# Mutating a helical minibinder against an SprT-like protein

The starting design is a 65-residue minibinder that lays two helices against an SprT-like family protein from Nitrobacteraceae.

Target sequence: MTHLPLTPETVAAAYDYLVLTPPYSGWNLPDSEDVTFRVTKRRDVFARYIWDGGHTIEVSSASIGHTSTLIEKVGHELIHVHLRQTGMESKSSDPNVHNAAFRKLAAVVCRTHGWDLKAFY

Starting design: MSPEARHVAELYGLLKKPYDITMAEVEGMDPESPRAQYYARHAKRIKRRADSFLRQLEEAERAAQ

Predicted starting complex, target first:
């Protein structure tokens, strides 16, 4: 089985690409140097957003096999970064719970980037 | 091309074009504006990442000769 050789640097590159594209480019997202990027080998999850006084985006090298998948998963987590910054992030601890604010933004990013909204969740 | 080199090449390609477009736009902005400063920082960071990935690709090609 071939896995992408993900590193914090390659995840940060996906972030830096996306923040210059609509709609992310209008959200005043933080510099990638102010975000923590982690790579795990978990097989049960593709990516996570974690807030503990700072933004952390985690991606799984065991679950992500294509660069396009990396881009989409980081794009998913950028919605969480934006919602956190605007005070609209869900208070639920369940990573699969997505509120109405998230769903509205997800439709916009998927339409703009040509991503499948059902797979985006 | 190896999966590793393909992934790096795709990231380089994704970064190169937005960098060029952003630099052209920044040249037309007020350099003291927060927006111009924001884009200039990101373009500089993107260039550093793209250069790093290009070096990795060149090393991979050399090793494959």
């Amino acid at each position: 089985m071939t896995h992408l050789p993900l590193t914090p640097e390659t995840v940060a590159a996906a972030y830096d690409y996306l923040v210059l594209t609509p709609p992310y480019s209008g959200w005043n997202l933080p510099d990638s140097e102010d975000v923590t990027f982690r790579v795990t080998k978990r097989r049960d999850v593709f990516a996570r957003y974690i807030w503990d006084g700072g933004h952390t985006i985690e991606v799984s090298s065991a679950s992500i096999g294509h660069t396009s998948t990396l881009i989409e998963k980081v794009g998913h987590e950028l919605i969480h970064v934006h919602l956190r910054q605007t005070g609209m992030e869900s208070k639920s601890s369940d990573p699969n719970v997505h509120n109405a604010a998230f769903r509205k933004l997800a439709a916009v990013v998927c339409r703009t980037h040509g991503w499948d909204l059902k797979a985006f969740y | 091309m190896s999966p590793e080199a393909r992934h790096v090449a795709e990231l380089y390609g994704l970064l190169k074009k937005p960098y060029d477009i952003t630099m052209a736009e920044v040249e037309g902005m007020d350099p003291e504006s927060p927006r111009a400063q924001y884009y200039a920082r990101h373009a500089k960071r993107i260039k550093r990442r793209a250069d790093s990935f290009l070096r990795q690709l060149e090393e991979a090609e050399r090793a494959a000769q």

Binder helix 1 runs from target Pro5 and Thr67 to target Tyr17 and Ile71. Helix 2 covers target Ala13 and Leu20, and its arginines form salt bridges with target Asp16, Asp31 and Glu33.

All structures and outcomes here are computed from predictions of the binding interface, not measured. Each variant mutates the working design, the best binder so far, and is compared with it.

## Glu4His

Problem: What does Glu4His, near the start of helix 1, do?

Solution: Predicted binding is about the same. Histidine rests against target Pro5 as glutamate does, although binder His7 loses touch with that proline. Glu4 stays.

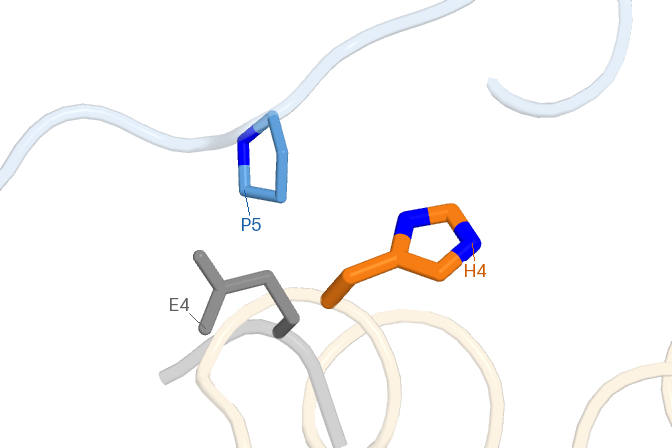
Glu4His beside target Pro5, with the old side chain gray, the new one orange and the target blue. In every panel, a dashed line is a polar contact in that particular model; a bond that most other predictions lack is treated as absent in the text.

## Leu11Glu

Problem: How does Leu11Glu fare in helix 1?

Solution: It is expected to hurt badly and is dropped. Leucine lies against target Thr10, whereas the glutamate variant cannot be placed reliably. Burying a charge here probably costs too much.

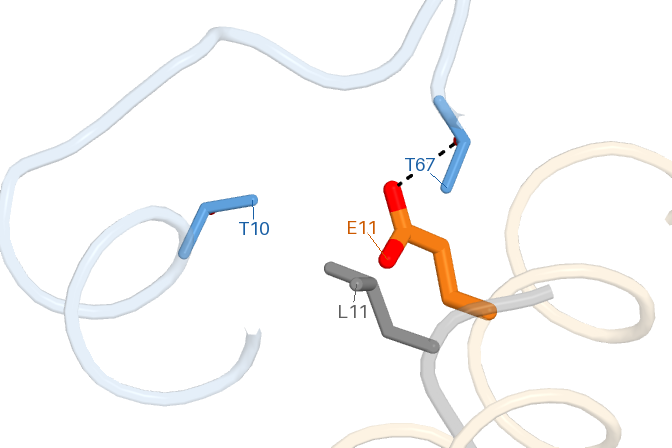
Leu11Glu with target Thr10 and Thr67.

## Tyr39His

Problem: Does Tyr39His, a smaller ring in helix 2, make a difference?

Solution: Hardly any, by the model. Tyrosine touches target Leu20 and histidine has no lasting partner, which suggests that this contact contributes little. The working design keeps Tyr39.

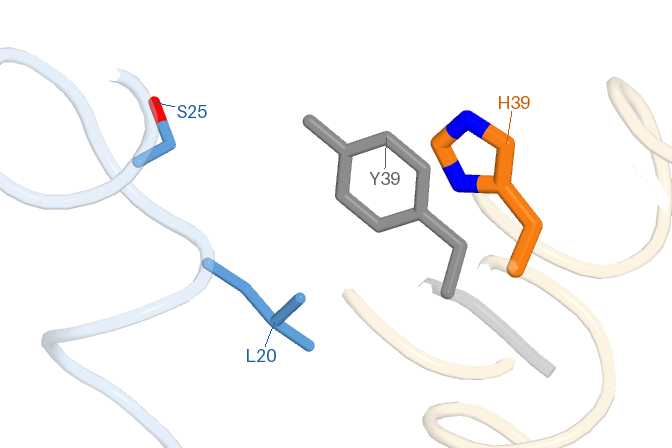
Tyr39His with target Leu20 and Ser25.

## Leu11Ser

Problem: What follows from Leu11Ser, which puts a small polar residue in helix 1?

Solution: The variant underperforms in silico and is set aside. It gives up the leucine that meets target Thr10, and its pose is uncertain. Serine is neutral, so this position seems to need nonpolar bulk as well as freedom from charge.

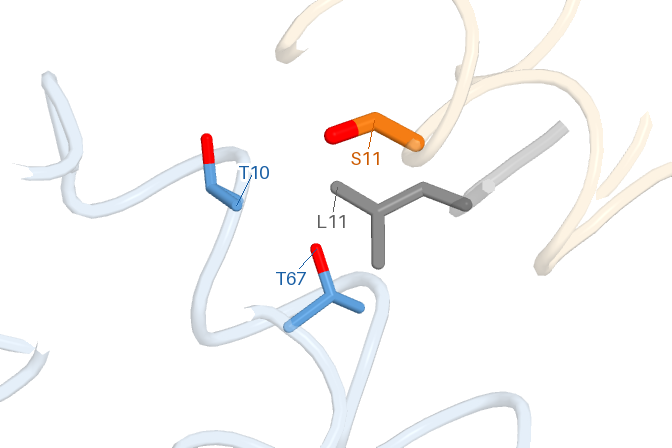
Leu11Ser with target Thr10 and Thr67.

## Pro3Ala

Problem: How does the design respond to Pro3Ala at the tip of helix 1?

Solution: The computed effect is negligible, and Pro3 remains. Neither proline nor alanine makes a consistent contact with the target.

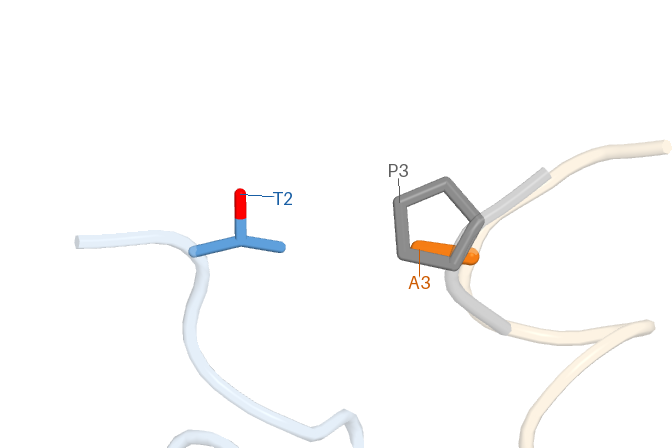
Pro3Ala near target Thr2.

## Arg35Gln

Problem: What happens when Arg35Gln removes a charge from helix 2?

Solution: Binding is expected to stay level, and Arg35 is retained. Neither side chain engages the target steadily. Binder Arg45 loses its hydrogen bond to target Ser32, apparently at little cost.

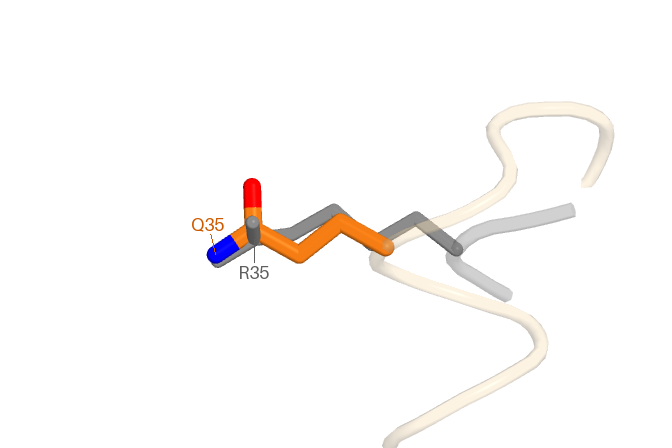
Arg35Gln, with no target residue close enough to draw.

## Leu15Gly

Problem: What is the effect of Leu15Gly in helix 1?

Solution: The variant is predicted to bind far more weakly and is discarded. Leucine leans on target Tyr17, while glycine yields no trustworthy pose. Removing the side chain probably sacrifices that packing and may also loosen the helix.

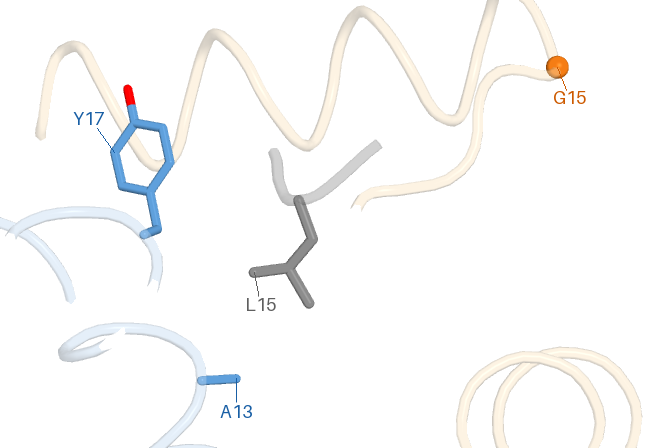
Leu15Gly laid onto the working design's pose, with target Ala13 and Tyr17.

## His42Glu

Problem: How does His42Glu in helix 2 compare with the working design?

Solution: It is computed to be unfavorable and is not kept. Histidine touches target Leu20 and hydrogen-bonds to target Asp31. The variant's position is uncertain, but repulsion between glutamate and that aspartate is a plausible cause.

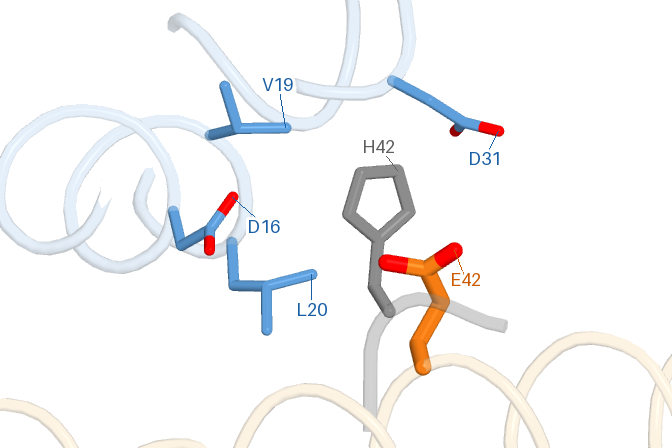
His42Glu with target Asp16, Val19, Leu20 and Asp31.

## Arg49Met

Problem: What comes of Arg49Met in helix 2?

Solution: The variant is less likely to bind, by the model, so Arg49 stays. On the target, arginine covers Ala12 and Ala13, forms a salt bridge with Asp16 and hydrogen-bonds to Ser32. Methionine gives no dependable pose, presumably because it offers length without those polar interactions.

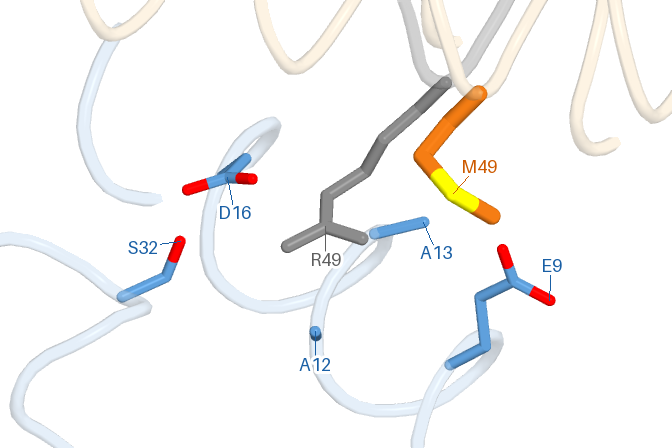
Arg49Met with target Glu9, Ala12, Ala13, Asp16 and Ser32.

## Glu4Gln

Problem: Does Glu4Gln, an acid-to-amide swap in helix 1, matter?

Solution: It performs about equally in silico and is not adopted. Both side chains touch target Pro5, as histidine does, so the charge here appears unimportant.

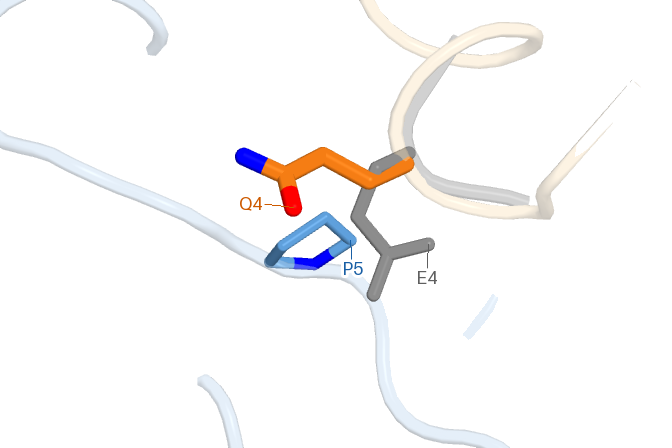
Glu4Gln beside target Pro5.

## Phe53Glu

Problem: How does Phe53Glu, late in helix 2, turn out?

Solution: The mutation is expected to hurt, and Phe53 remains. The ring sits against target Glu9, Thr10 and Ala13, whereas the variant has no well-defined placement. Glutamate likely forfeits that packing and brings a like charge toward target Glu9.

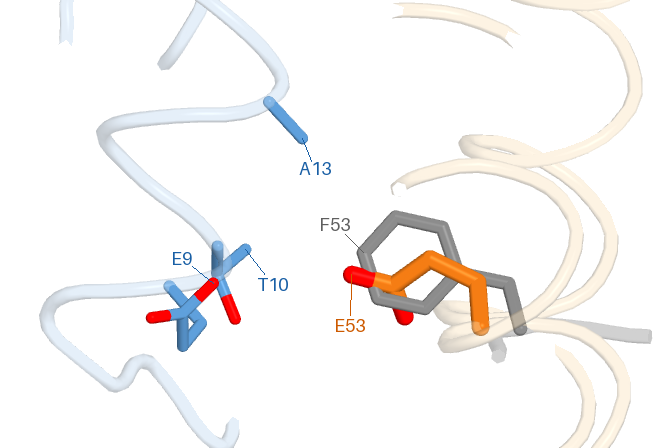
Phe53Glu with target Glu9, Thr10 and Ala13.

## Leu15Glu

Problem: What does Leu15Glu do in helix 1?

Solution: Weaker binding is predicted, so Leu15 stays. The leucine beside target Tyr17 is gone, and the model cannot settle on a pose. Glutamate suits helices, which points to side-chain chemistry as the likely problem.

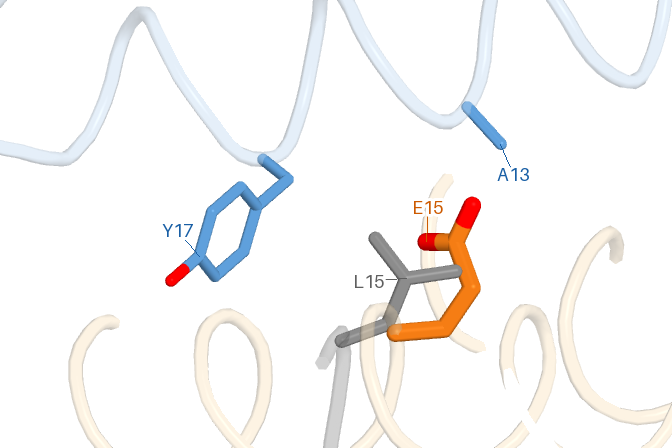
Leu15Glu with target Ala13 and Tyr17.

## His42Val

Problem: What changes when His42Val puts a nonpolar residue in helix 2?

Solution: The computed outcome is roughly even, and the mutation is not carried forward. Valine keeps target Leu20 and adds Val19, but lacks the hydrogen bond to target Asp31. Binder Thr22 gains contact with target Leu20, while binder Arg45 stops packing against target Asp31. Gains and losses may cancel.

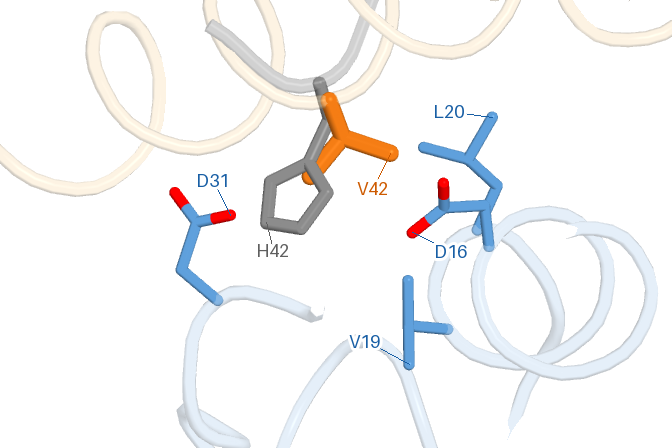
His42Val with target Asp16, Val19, Leu20 and Asp31.

## Leu15Ser

Problem: How does helix 1 take Leu15Ser?

Solution: This variant underperforms in silico and is dropped. No reliable pose emerges once serine replaces the leucine next to target Tyr17. Together with glycine and glutamate, it suggests that the ring needs a sizable hydrophobic partner.

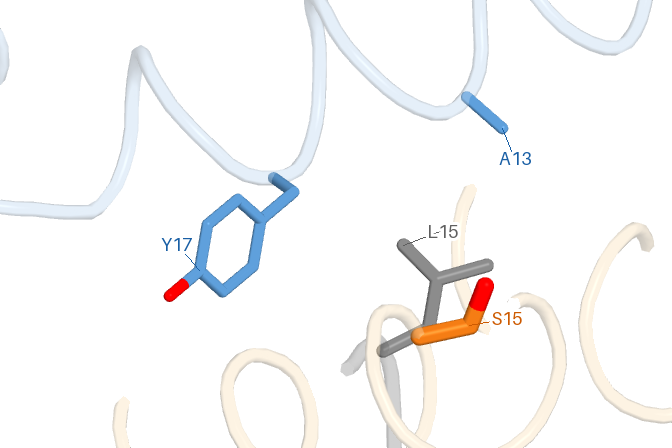
Leu15Ser with target Ala13 and Tyr17.

## His42Gln

Problem: What results from His42Gln, a neutral amide in helix 2?

Solution: The variant is predicted to bind far more tightly and becomes the working design. On the target, glutamine preserves the Leu20 contact and the Asp31 hydrogen bond while also reaching Val19. Binder Thr22, Tyr38 and Arg41 gain packing against target Leu20, Asn28 and Asp31 respectively, though binder Arg45 loses its hydrogen bond to target Ser32.

Glutamine seems to combine valine's packing with histidine's hydrogen bonding. Glutamate has nearly the same shape, but its charged form cannot donate a hydrogen bond and would repel an aspartate.

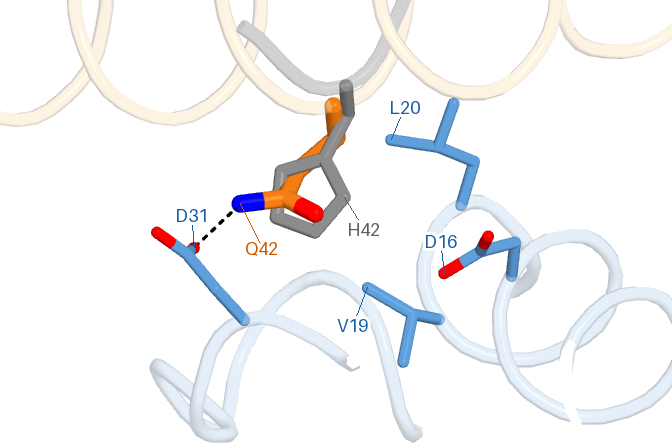
His42Gln with target Asp16, Val19, Leu20 and Asp31.

## Ile46Ala

Problem: With Gln42 in place, what does Ile46Ala do one turn along helix 2?

Solution: It is computed to be favorable and joins the working design. Isoleucine presses on target Asp16 and Leu20, which alanine only grazes. Meanwhile, binder Leu15 gains target Ala13 and Asp16, and binder Pro18 gains target Leu20. The smaller side chain may let helix 1 settle closer.

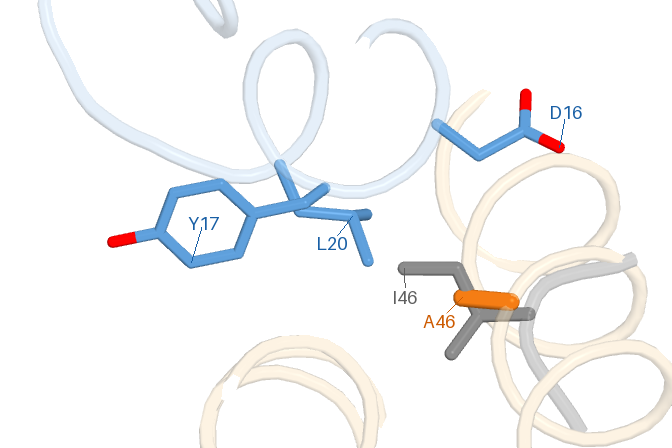
Ile46Ala with target Asp16, Tyr17 and Leu20.

## Tyr38Ser

Problem: How does Tyr38Ser in helix 2 affect the His42Gln/Ile46Ala design?

Solution: By the model, binding becomes much less likely, so Tyr38 stays. Tyrosine lies along target loop residues Asn28 and Leu29 and hydrogen-bonds to the latter's backbone. Serine holds no lasting contact, probably because it is too short. Binder Leu11 trades target Thr67 for Ala13, and binder Leu15 and Arg41 lose packing against target Ala13 and Asp31 respectively.

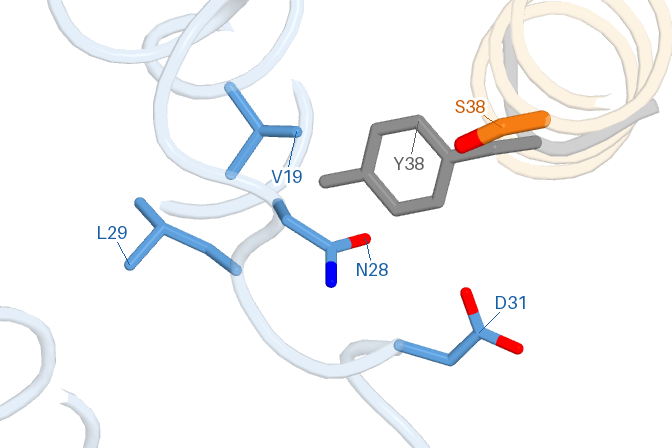
Tyr38Ser with target Val19, Asn28, Leu29 and Asp31.

## Pro18Gly

Problem: What is the outcome of Pro18Gly within helix 1?

Solution: The variant outperforms the working design in silico and replaces it. Proline rests on target Leu20, which glycine scarcely reaches. Binder Leu11 gains target Ala13, while binder Tyr38 loses packing against target Leu29. These contacts do not clearly explain the gain; removing a mid-helix proline may let the backbone fit better.

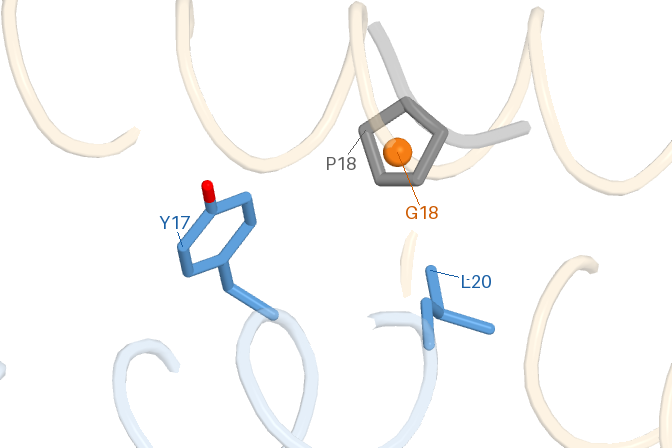
Pro18Gly with target Tyr17 and Leu20.

## Leu11Phe

Problem: What happens when Leu11Phe puts an aromatic ring in helix 1?

Solution: It is computed to be strongly unfavorable and is rejected. Leucine now touches target Thr10, Ala13 and Thr67; phenylalanine keeps these and adds target Ala14 and Leu70. However, binder His7 loses target Leu6, and binder Leu15 loses target Ala13. The ring may wedge its neighbors away, so extra contacts at one position need not mean a better fit.

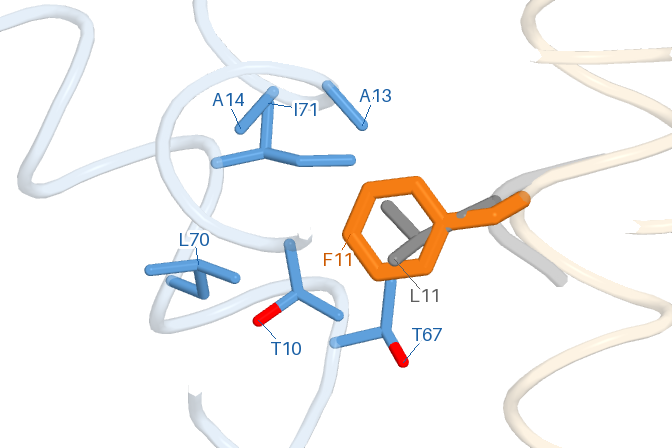
Leu11Phe with target Thr10, Ala13, Ala14, Thr67, Leu70 and Ile71.

## Pro18Gly/His42Gln/Ile46Ala

The best design in the series carries Pro18Gly/His42Gln/Ile46Ala. It is predicted to bind far more tightly than the starting design, and its interface is modelled with confidence.

Final design: MSPEARHVAELYGLLKKGYDITMAEVEGMDPESPRAQYYARQAKRAKRRADSFLRQLEEAERAAQ

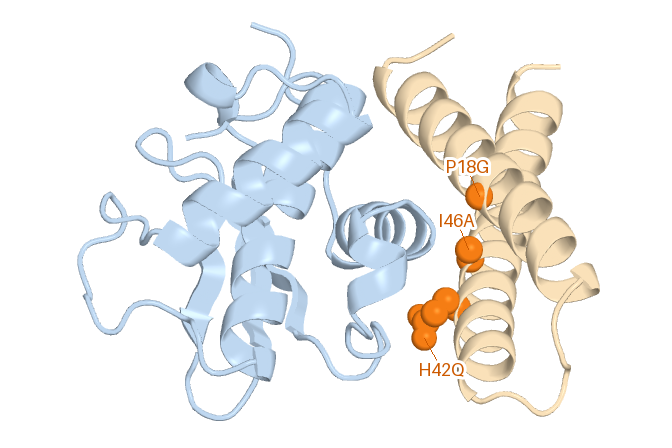
The final complex, with the target pale blue, the binder pale orange and Pro18Gly/His42Gln/Ile46Ala as orange spheres.

## What this target wants from a binder

The predictions favor well-fitted hydrophobic side chains over target Thr10, Ala13 and Tyr17, supplied by binder Leu11, Leu15 and Phe53. Glutamate is disfavored at all three positions, as are serine at 11 and 15 and glycine at 15. Position 11 also appears to have a size limit, with leucine far ahead of phenylalanine.

Facing the target's acidic patch, they favor positive charge and hydrogen-bond donors: binder Arg49 for target Asp16, and binder Gln42 for target Asp31. Methionine at 49 and glutamate at 42 are best avoided. Binder Arg41, Arg45 and Arg48 add modelled salt bridges, though no variant tests them. Beside this patch, binder Tyr38 reaches the target's Asn28–Leu29 loop and is strongly preferred over serine.

Near target Leu20, the predictions favor small residues once binder Gln42 is present: alanine at binder position 46 and then glycine at 18. Binder positions 3, 4, 35 and 39 appear indifferent to the mutations tried in the starting design.